# Fitting a minibinder to the C-terminal domain of a bacterial ketopantoate reductase

This site on the C-terminal domain of a bacterial ketopantoate reductase posed a problem of mixed chemistry. Aromatic and aliphatic side chains lay among lysines, acidic residues and a loop rich in polar groups. A binder had to cover the greasy parts without stranding the polar ones.

Target sequence: MKILKNPFWEKFLLISAFSGVGAVTRVPIGIIRSFPETRKLLNDAMKEVMQVANARGVNLDQISLKKTWDFFDNLPPQGTASMQRDIMDGKPSELESQTGTIVRYGKESNVPTPINTFIYNSLLPVEKIARGLLNIAG

Starting minibinder, 88 residues: SSILIKIVVNFFFALLFFPDIDDLIKEIKKLLKEIKKHIDTSDKKEIKQFLKFLLVALDYFEDINGVDDEEIDKLKKEIKKALKKVKN

Backbone model:
């Protein structure tokens, strides 16, 4: 039986959740996946993305989640996301297009995204500072 | 070289956002060529880790795109052969 895939949403599940959790924890995947607290955080962030995708008619299921974890568990432990590195360097990042998209789609679809919303809100000030839209002095 | 492997993994990870399969194949070929040049001078554990990751990444990419690509199969065989050389 041939299963149709949505490769954009499969990749978005992986990249957006890893980027958000990486940016707030500021540690590489080796630490995120090995600490029970951050492993749960990453898993729960991914479940929100899956719920948002499903509400928008894209089937992301437990198979998608398992394949994404296989990728994370085999990623070299020093691996970091591009958005995470940009935020850590004080540079403009993909915050709006990645974590921001999850939050906006969640609102549009009546899907709660408390973890991704916390991540987005926590990172938004430094993103605005990096873009020259907010000054450190206030 | 372990710094090089780290940089290459992060670059490959960035490509996952919008990779064309032919571009992915090209990048993995380049990375494998670089790894082979440094096999004897690099940390064996890190080389094995990177080669195993390349296999998982190729499997993942085939799965999410729903493809069974002959050039990916050839790459997997080449990576497995390189893994045997590193095992000692």

All structures and outcomes here came from computational prediction, and none was measured experimentally. Each step was compared with the parent, the best design up to that point. The starting binder met the target through helices 1 and 3.

## Step 1: Q49E+Y60K

In helix 3, binder Q49 grazed target P76 and P77. Binder Y60 hydrogen-bonded to the backbone of target E10 and lay against L14, K67 and F71.

The pair was predicted to weaken binding greatly, and the variant could not be placed reliably. Lysine would give up the ring and hydroxyl while bringing positive charge near target K67, a plausible cause, though Q49E may have contributed.

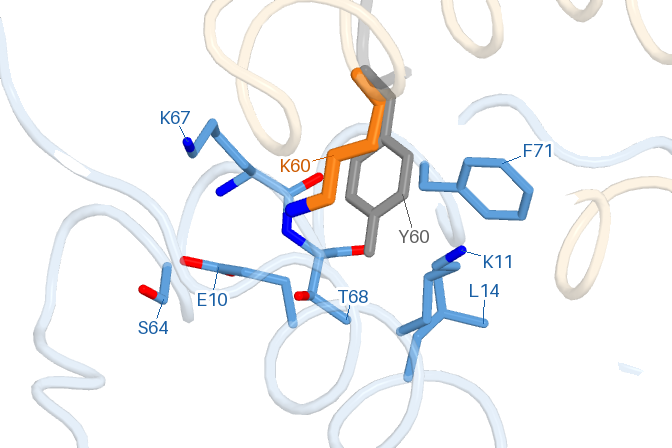
Binder Y60K, laid onto the earlier pose, near target E10, L14, K67 and F71, with the old side chain gray, the new one orange and target residues blue. These views use one predicted model apiece and draw its polar contacts as dashes; the description keeps to bonds found in a majority of the models.

## Step 2: K6R+I64F

Binder K6, in helix 1, had no consistent partner, while I64, in helix 3, rested against target E10 and K11.

A large predicted loss followed, with no dependable pose. A phenyl ring may have been too bulky for the isoleucine's place, but the arginine was not tested separately.

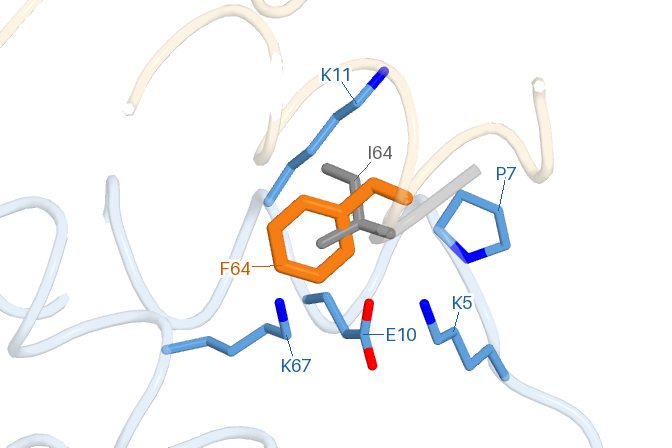
Binder I64F near target P7, E10 and K11.

## Step 3: V9I+I64V

Binder V9, in helix 1, touched target P76, and I64 still met target E10 and K11. One substitution added a carbon and the other removed one.

Together they were predicted to be harmful. Binder I9 touched target G79 instead, V64 met P7 and E10, and binder F17 lost target I15. Even these conservative changes seem to have disturbed the fit.

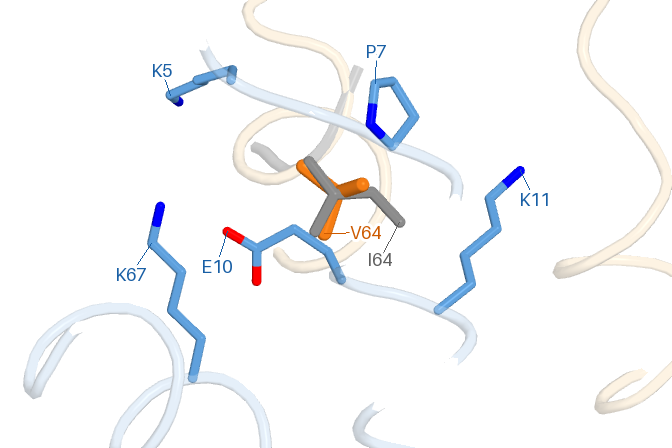
Binder I64V near target P7, E10 and K11.

## Step 4: V9N+L16E

Two hydrophobic residues of binder helix 1 became polar: V9, which lay on target P76, and L16, which lay on target I15.

This was predicted to strengthen binding, and the variant became the parent. The pose shifted. Binder N9 hydrogen-bonded to target T80, including its backbone, and to R85. Binder E16 lay against target I15 and S82, although close to the like charge of E94. Binder L15 gained a backbone hydrogen bond to target K11, and F17 traded target I15 for E94.

An amide can both donate and accept hydrogen bonds, which probably suited this polar edge, but the credit belonged to the pair.

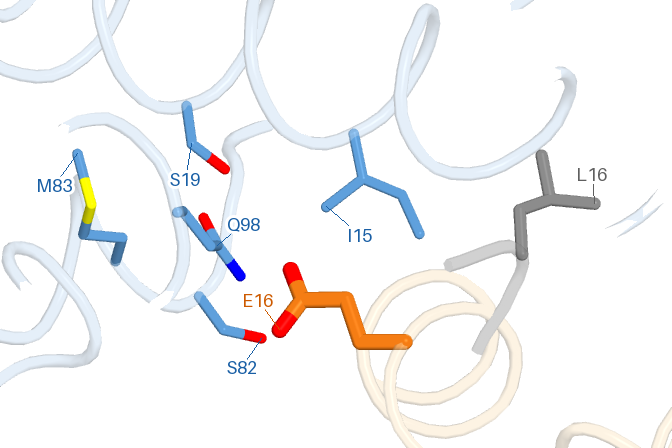
Binder L16E near target I15, S19 and S82, with the old binder laid onto the new pose.

## Step 5: F18R+A57L

Binder F18, in the loop after helix 1, made a backbone hydrogen bond to target K11. Binder A57, in helix 3, only brushed target F71.

The result was a predicted loss. R18 kept the bond and L57 reached target F71, but binder F17 lost target E94 and binder F50 lost P76. The larger leucine may have nudged the helices out of position.

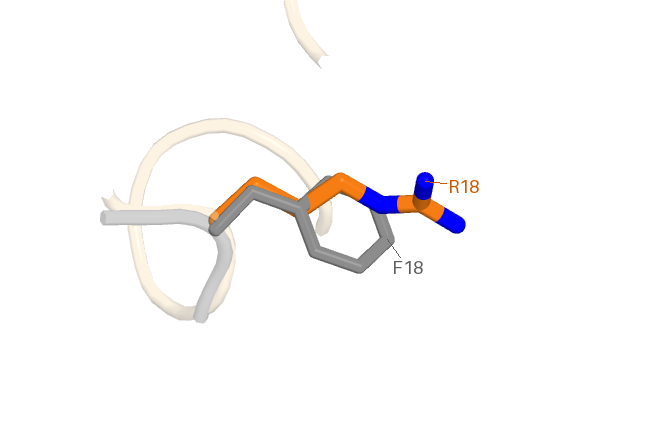
Binder F18R, with no target residue close enough to be drawn.

## Step 6: F12Y+F53M

Binder F12, in helix 1, touched target L14, F18, F71 and L75. Binder F53, in helix 3, covered target F71, L75 and P76.

Binding was predicted to weaken sharply, and no trustworthy pose emerged. Tyrosine would bring a hydroxyl into nonpolar surroundings, and methionine would replace a flat ring with a flexible chain. Either could have been costly.

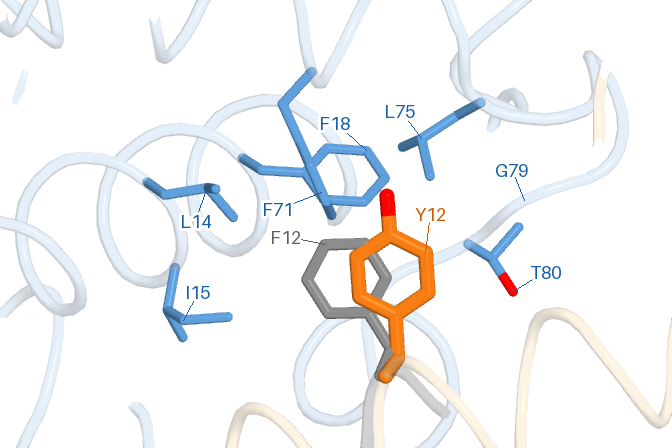
Binder F12Y among target L14, F18, F71 and L75.

## Step 7: E46G+F53L

Binder E46, in helix 3, had only a glancing contact with target Q78, while F53 lay across target F71, L75 and P76.

These substitutions were predicted to be very harmful, leaving the binder's position uncertain. Hydrophobicity alone may not have been enough at position 53, although glycine could also have destabilized the helix.

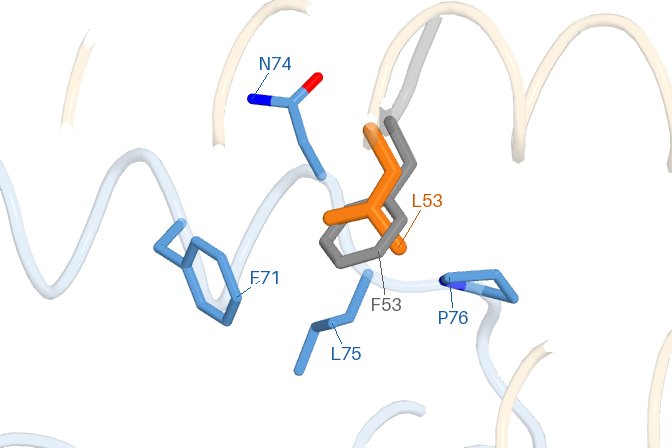
Binder F53L near target F71, N74, L75 and P76.

## Step 8: E46K+I64T

The charge of binder E46, at the fringe of target Q78, was reversed. Binder I64, which in this parent touched target P7, E10 and K11, became threonine.

The predicted loss was large. K46 found no steady partner, and T64 kept only target E10. Binder F18 lost its backbone bond to target K11, and binder D63 its salt bridge to target K5. A smaller, more polar residue may have supported this end of the interface poorly.

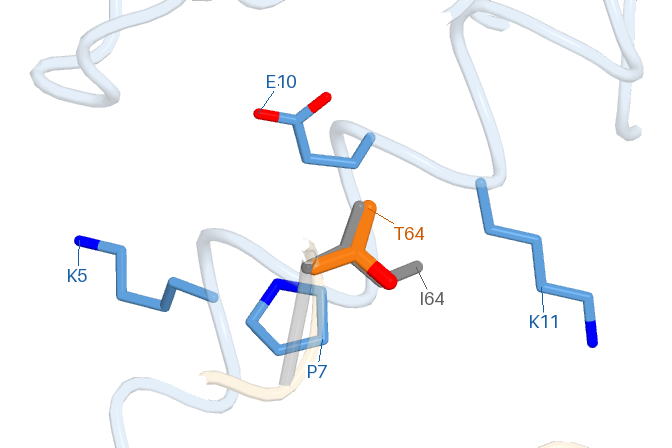
Binder I64T near target K5, P7, E10 and K11.

## Step 9: F11L+V56Y

Binder F11, in helix 1, touched target F71, and binder V56, in helix 3, touched target N74.

The pair was predicted to weaken binding. Y56 spread over target D70, F71 and N74 and hydrogen-bonded to the F71 backbone. However, L11 made no lasting contact, and binder N9 lost its bond to the target T80 backbone. The tyrosine's new contacts apparently did not make up for what helix 1 surrendered.

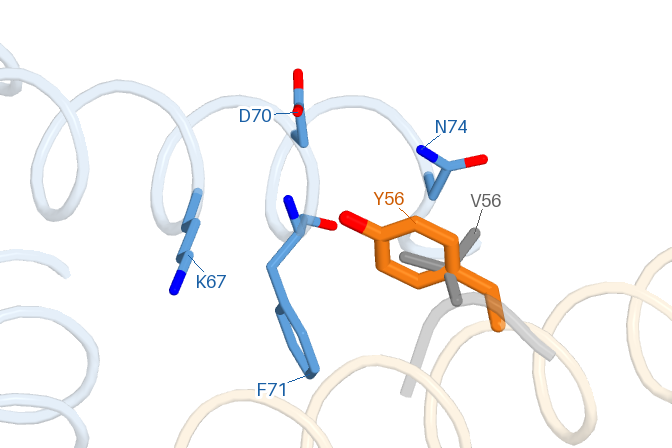
Binder V56Y near target D70, F71 and N74.

## Step 10: L15M+F17Y

In helix 1, binder L15 lay against target K11 and I15, with a backbone hydrogen bond to K11. Binder F17 rested on target E94.

The changes were predicted to be harmless but brought no clear gain, so the parent stayed. M15 kept the backbone bond and touched target I15 and F71, while Y17 added a hydrogen bond to E94. A bond to an exposed carboxylate competes with water, which may explain the small return.

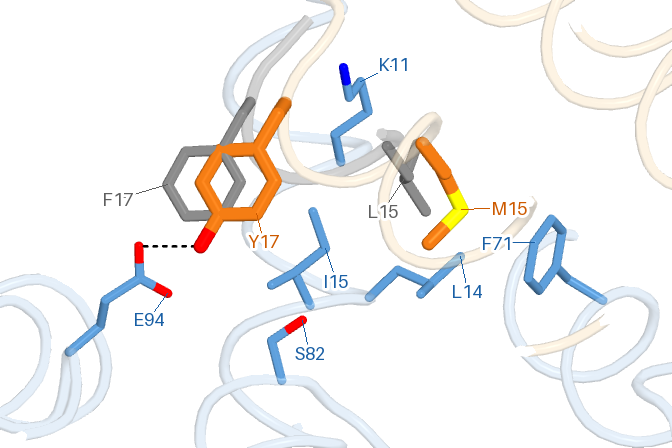
Binder L15M+F17Y near target K11, I15, F71 and E94.

## Step 11: P19E+F53W

Binder P19, in the loop, skimmed target K11, and F53 covered target F71, L75 and P76.

A predicted loss resulted. E19 stayed marginal, and W53 touched the same residues as phenylalanine had. Elsewhere, binder N9 lost the target T80 backbone and binder F50 lost P76. The indole perhaps preserved aromatic contact while displacing its neighbours, though removing proline could also have loosened the loop.

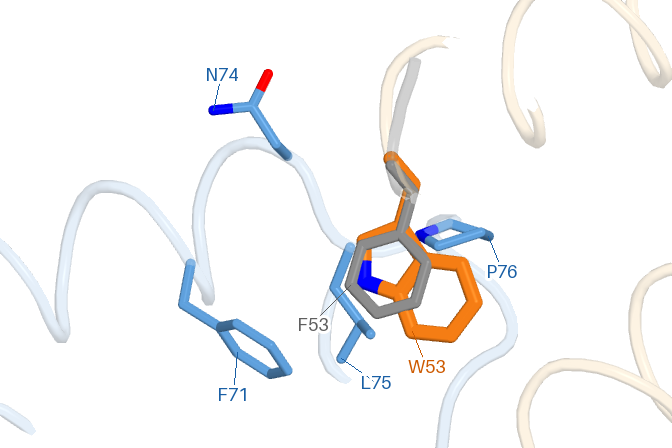
Binder F53W near target F71, L75 and P76.

## Step 12: N9S+I64K

Binder N9 hydrogen-bonded to target T80 and R85, and I64 sat against target P7, E10 and K11.

This combination was predicted to weaken binding severely, and no reliable complex was obtained. Serine was probably too short to bridge the asparagine's partners, and lysine would have placed positive charge near target K11.

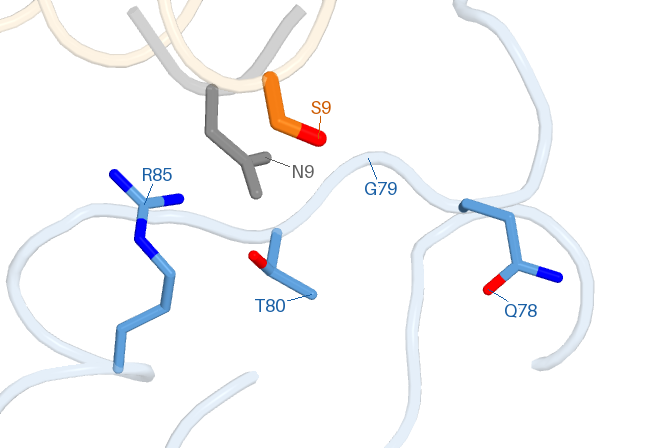
Binder N9S near target T80 and R85.

## Step 13: F18M+I64L

Binder F18 held target K11 through a backbone hydrogen bond. Binder I64, against target P7, E10 and K11, was exchanged for its isomer.

The substitutions were predicted to be harmful. M18 scarcely reached target K11, and L64 kept only P7 and E10. Binder N9 lost the target T80 backbone, and Y60 lost target K67. Branching may have mattered at position 64, but the methionine could not be ruled out.

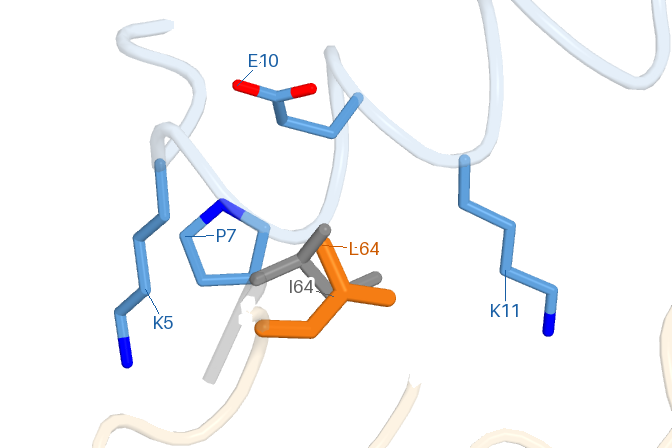
Binder I64L near target P7, E10 and K11.

## Step 14: F12V+F18S

Two binder phenylalanines were cut back: F12, which touched target L14, F18, F71 and L75, and F18, whose backbone bonded to target K11.

The outcome was a predicted gain, and both substitutions were carried forward. V12 touched only target L75, S18 kept the backbone bond, and binder D63 lost its salt bridge to target K5. The contacts did not explain the improvement. Valine may have relieved crowding, or serine may have suited the loop better.

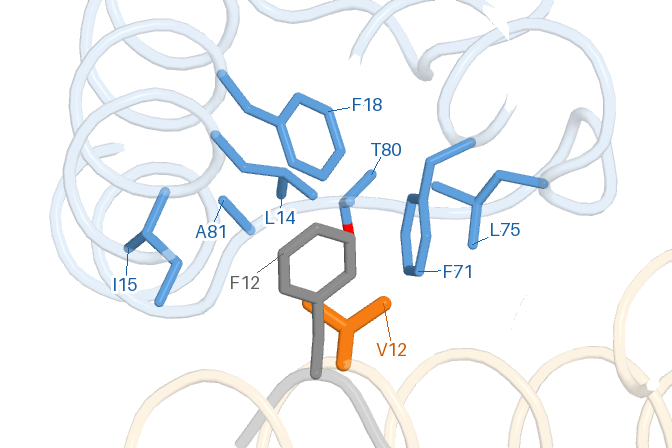
Binder F12V near target L14, F18, F71 and L75.

## Step 15: I5N+E46N

Binder I5, in helix 1, lay against target Q78, which binder E46 touched only lightly.

The two asparagines were predicted to be helpful and entered the parent. N5 stayed against Q78 and hydrogen-bonded to it, while N46 had no regular partner. Binder F61 gained target F71, and I64 lost target K11. Pairing an amide with glutamine was the likeliest benefit, although removing the charge at position 46 may also have counted.

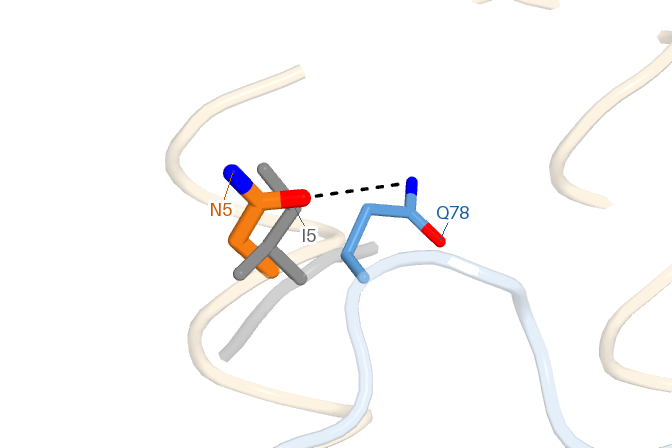
Binder I5N beside target Q78.

## Step 16: E16A+N65E

By now binder E16 lay against target I15 and S82 and hydrogen-bonded to S82, including its backbone. Binder N65, in helix 3, brushed target P7.

A large loss was predicted. A16 hardly reached target I15, while E65 met P7 and formed a salt bridge with K11. Binder L15 lost its backbone bond to K11, and F61 moved from target F71 to K11. New contacts from binder V12 to target L75 and Q49 to P77 did not compensate. Losing the S82 bonds was probably costly, and E65 may also have drawn K11 away from helix 1.

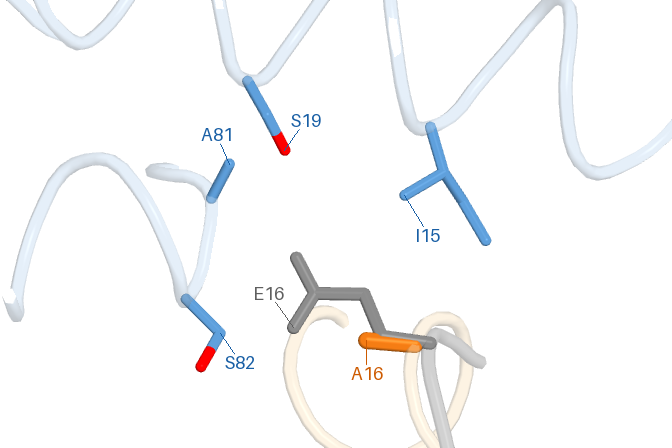
Binder E16A near target I15 and S82.

## The final design

The best design came from step 15 and carried I5N+V9N+F12V+L16E+F18S+E46N. It was predicted to bind far better than the start, with a confidently modelled interface.

Final sequence: SSILNKIVNNFVFALEFSPDIDDLIKEIKKLLKEIKKHIDTSDKKNIKQFLKFLLVALDYFEDINGVDDEEIDKLKKEIKKALKKVKN

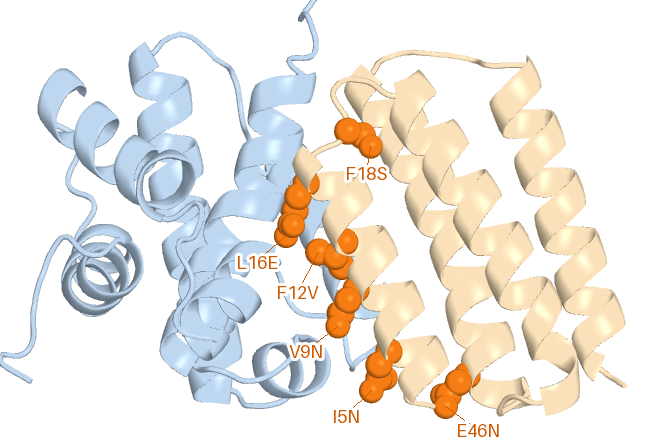
The final complex, with the target pale blue, the binder pale orange and side chains that differ from the start as orange spheres.

## What this target wants from a binder

The predictions favored a hydrophobic centre with a polar rim, though substitutions always came in pairs, so single-position preferences remained inferences. Binder F11, L15, F53, Y60 and F61 surrounded target F71. Phenylalanine was preferred at 53, also covering target L75 and P76, and tyrosine at 60, reaching the target E10 backbone. Every variant that replaced binder I64 was a predicted loss, while position 12 accommodated a small valine.

At the rim, the predictions favored hydrogen-bonding side chains with enough reach: binder N5 for target Q78, N9 for T80 and E16 for S82. The backbone at binder positions 15 and 18 held target K11, and binder D63 paired with target K67.

The predictions argued against shortening binder N9 or E16, replacing the rings at 53 and 60, and adding bulk at 56 or 57. New contacts were no guarantee of a predicted gain, especially when existing ones gave way.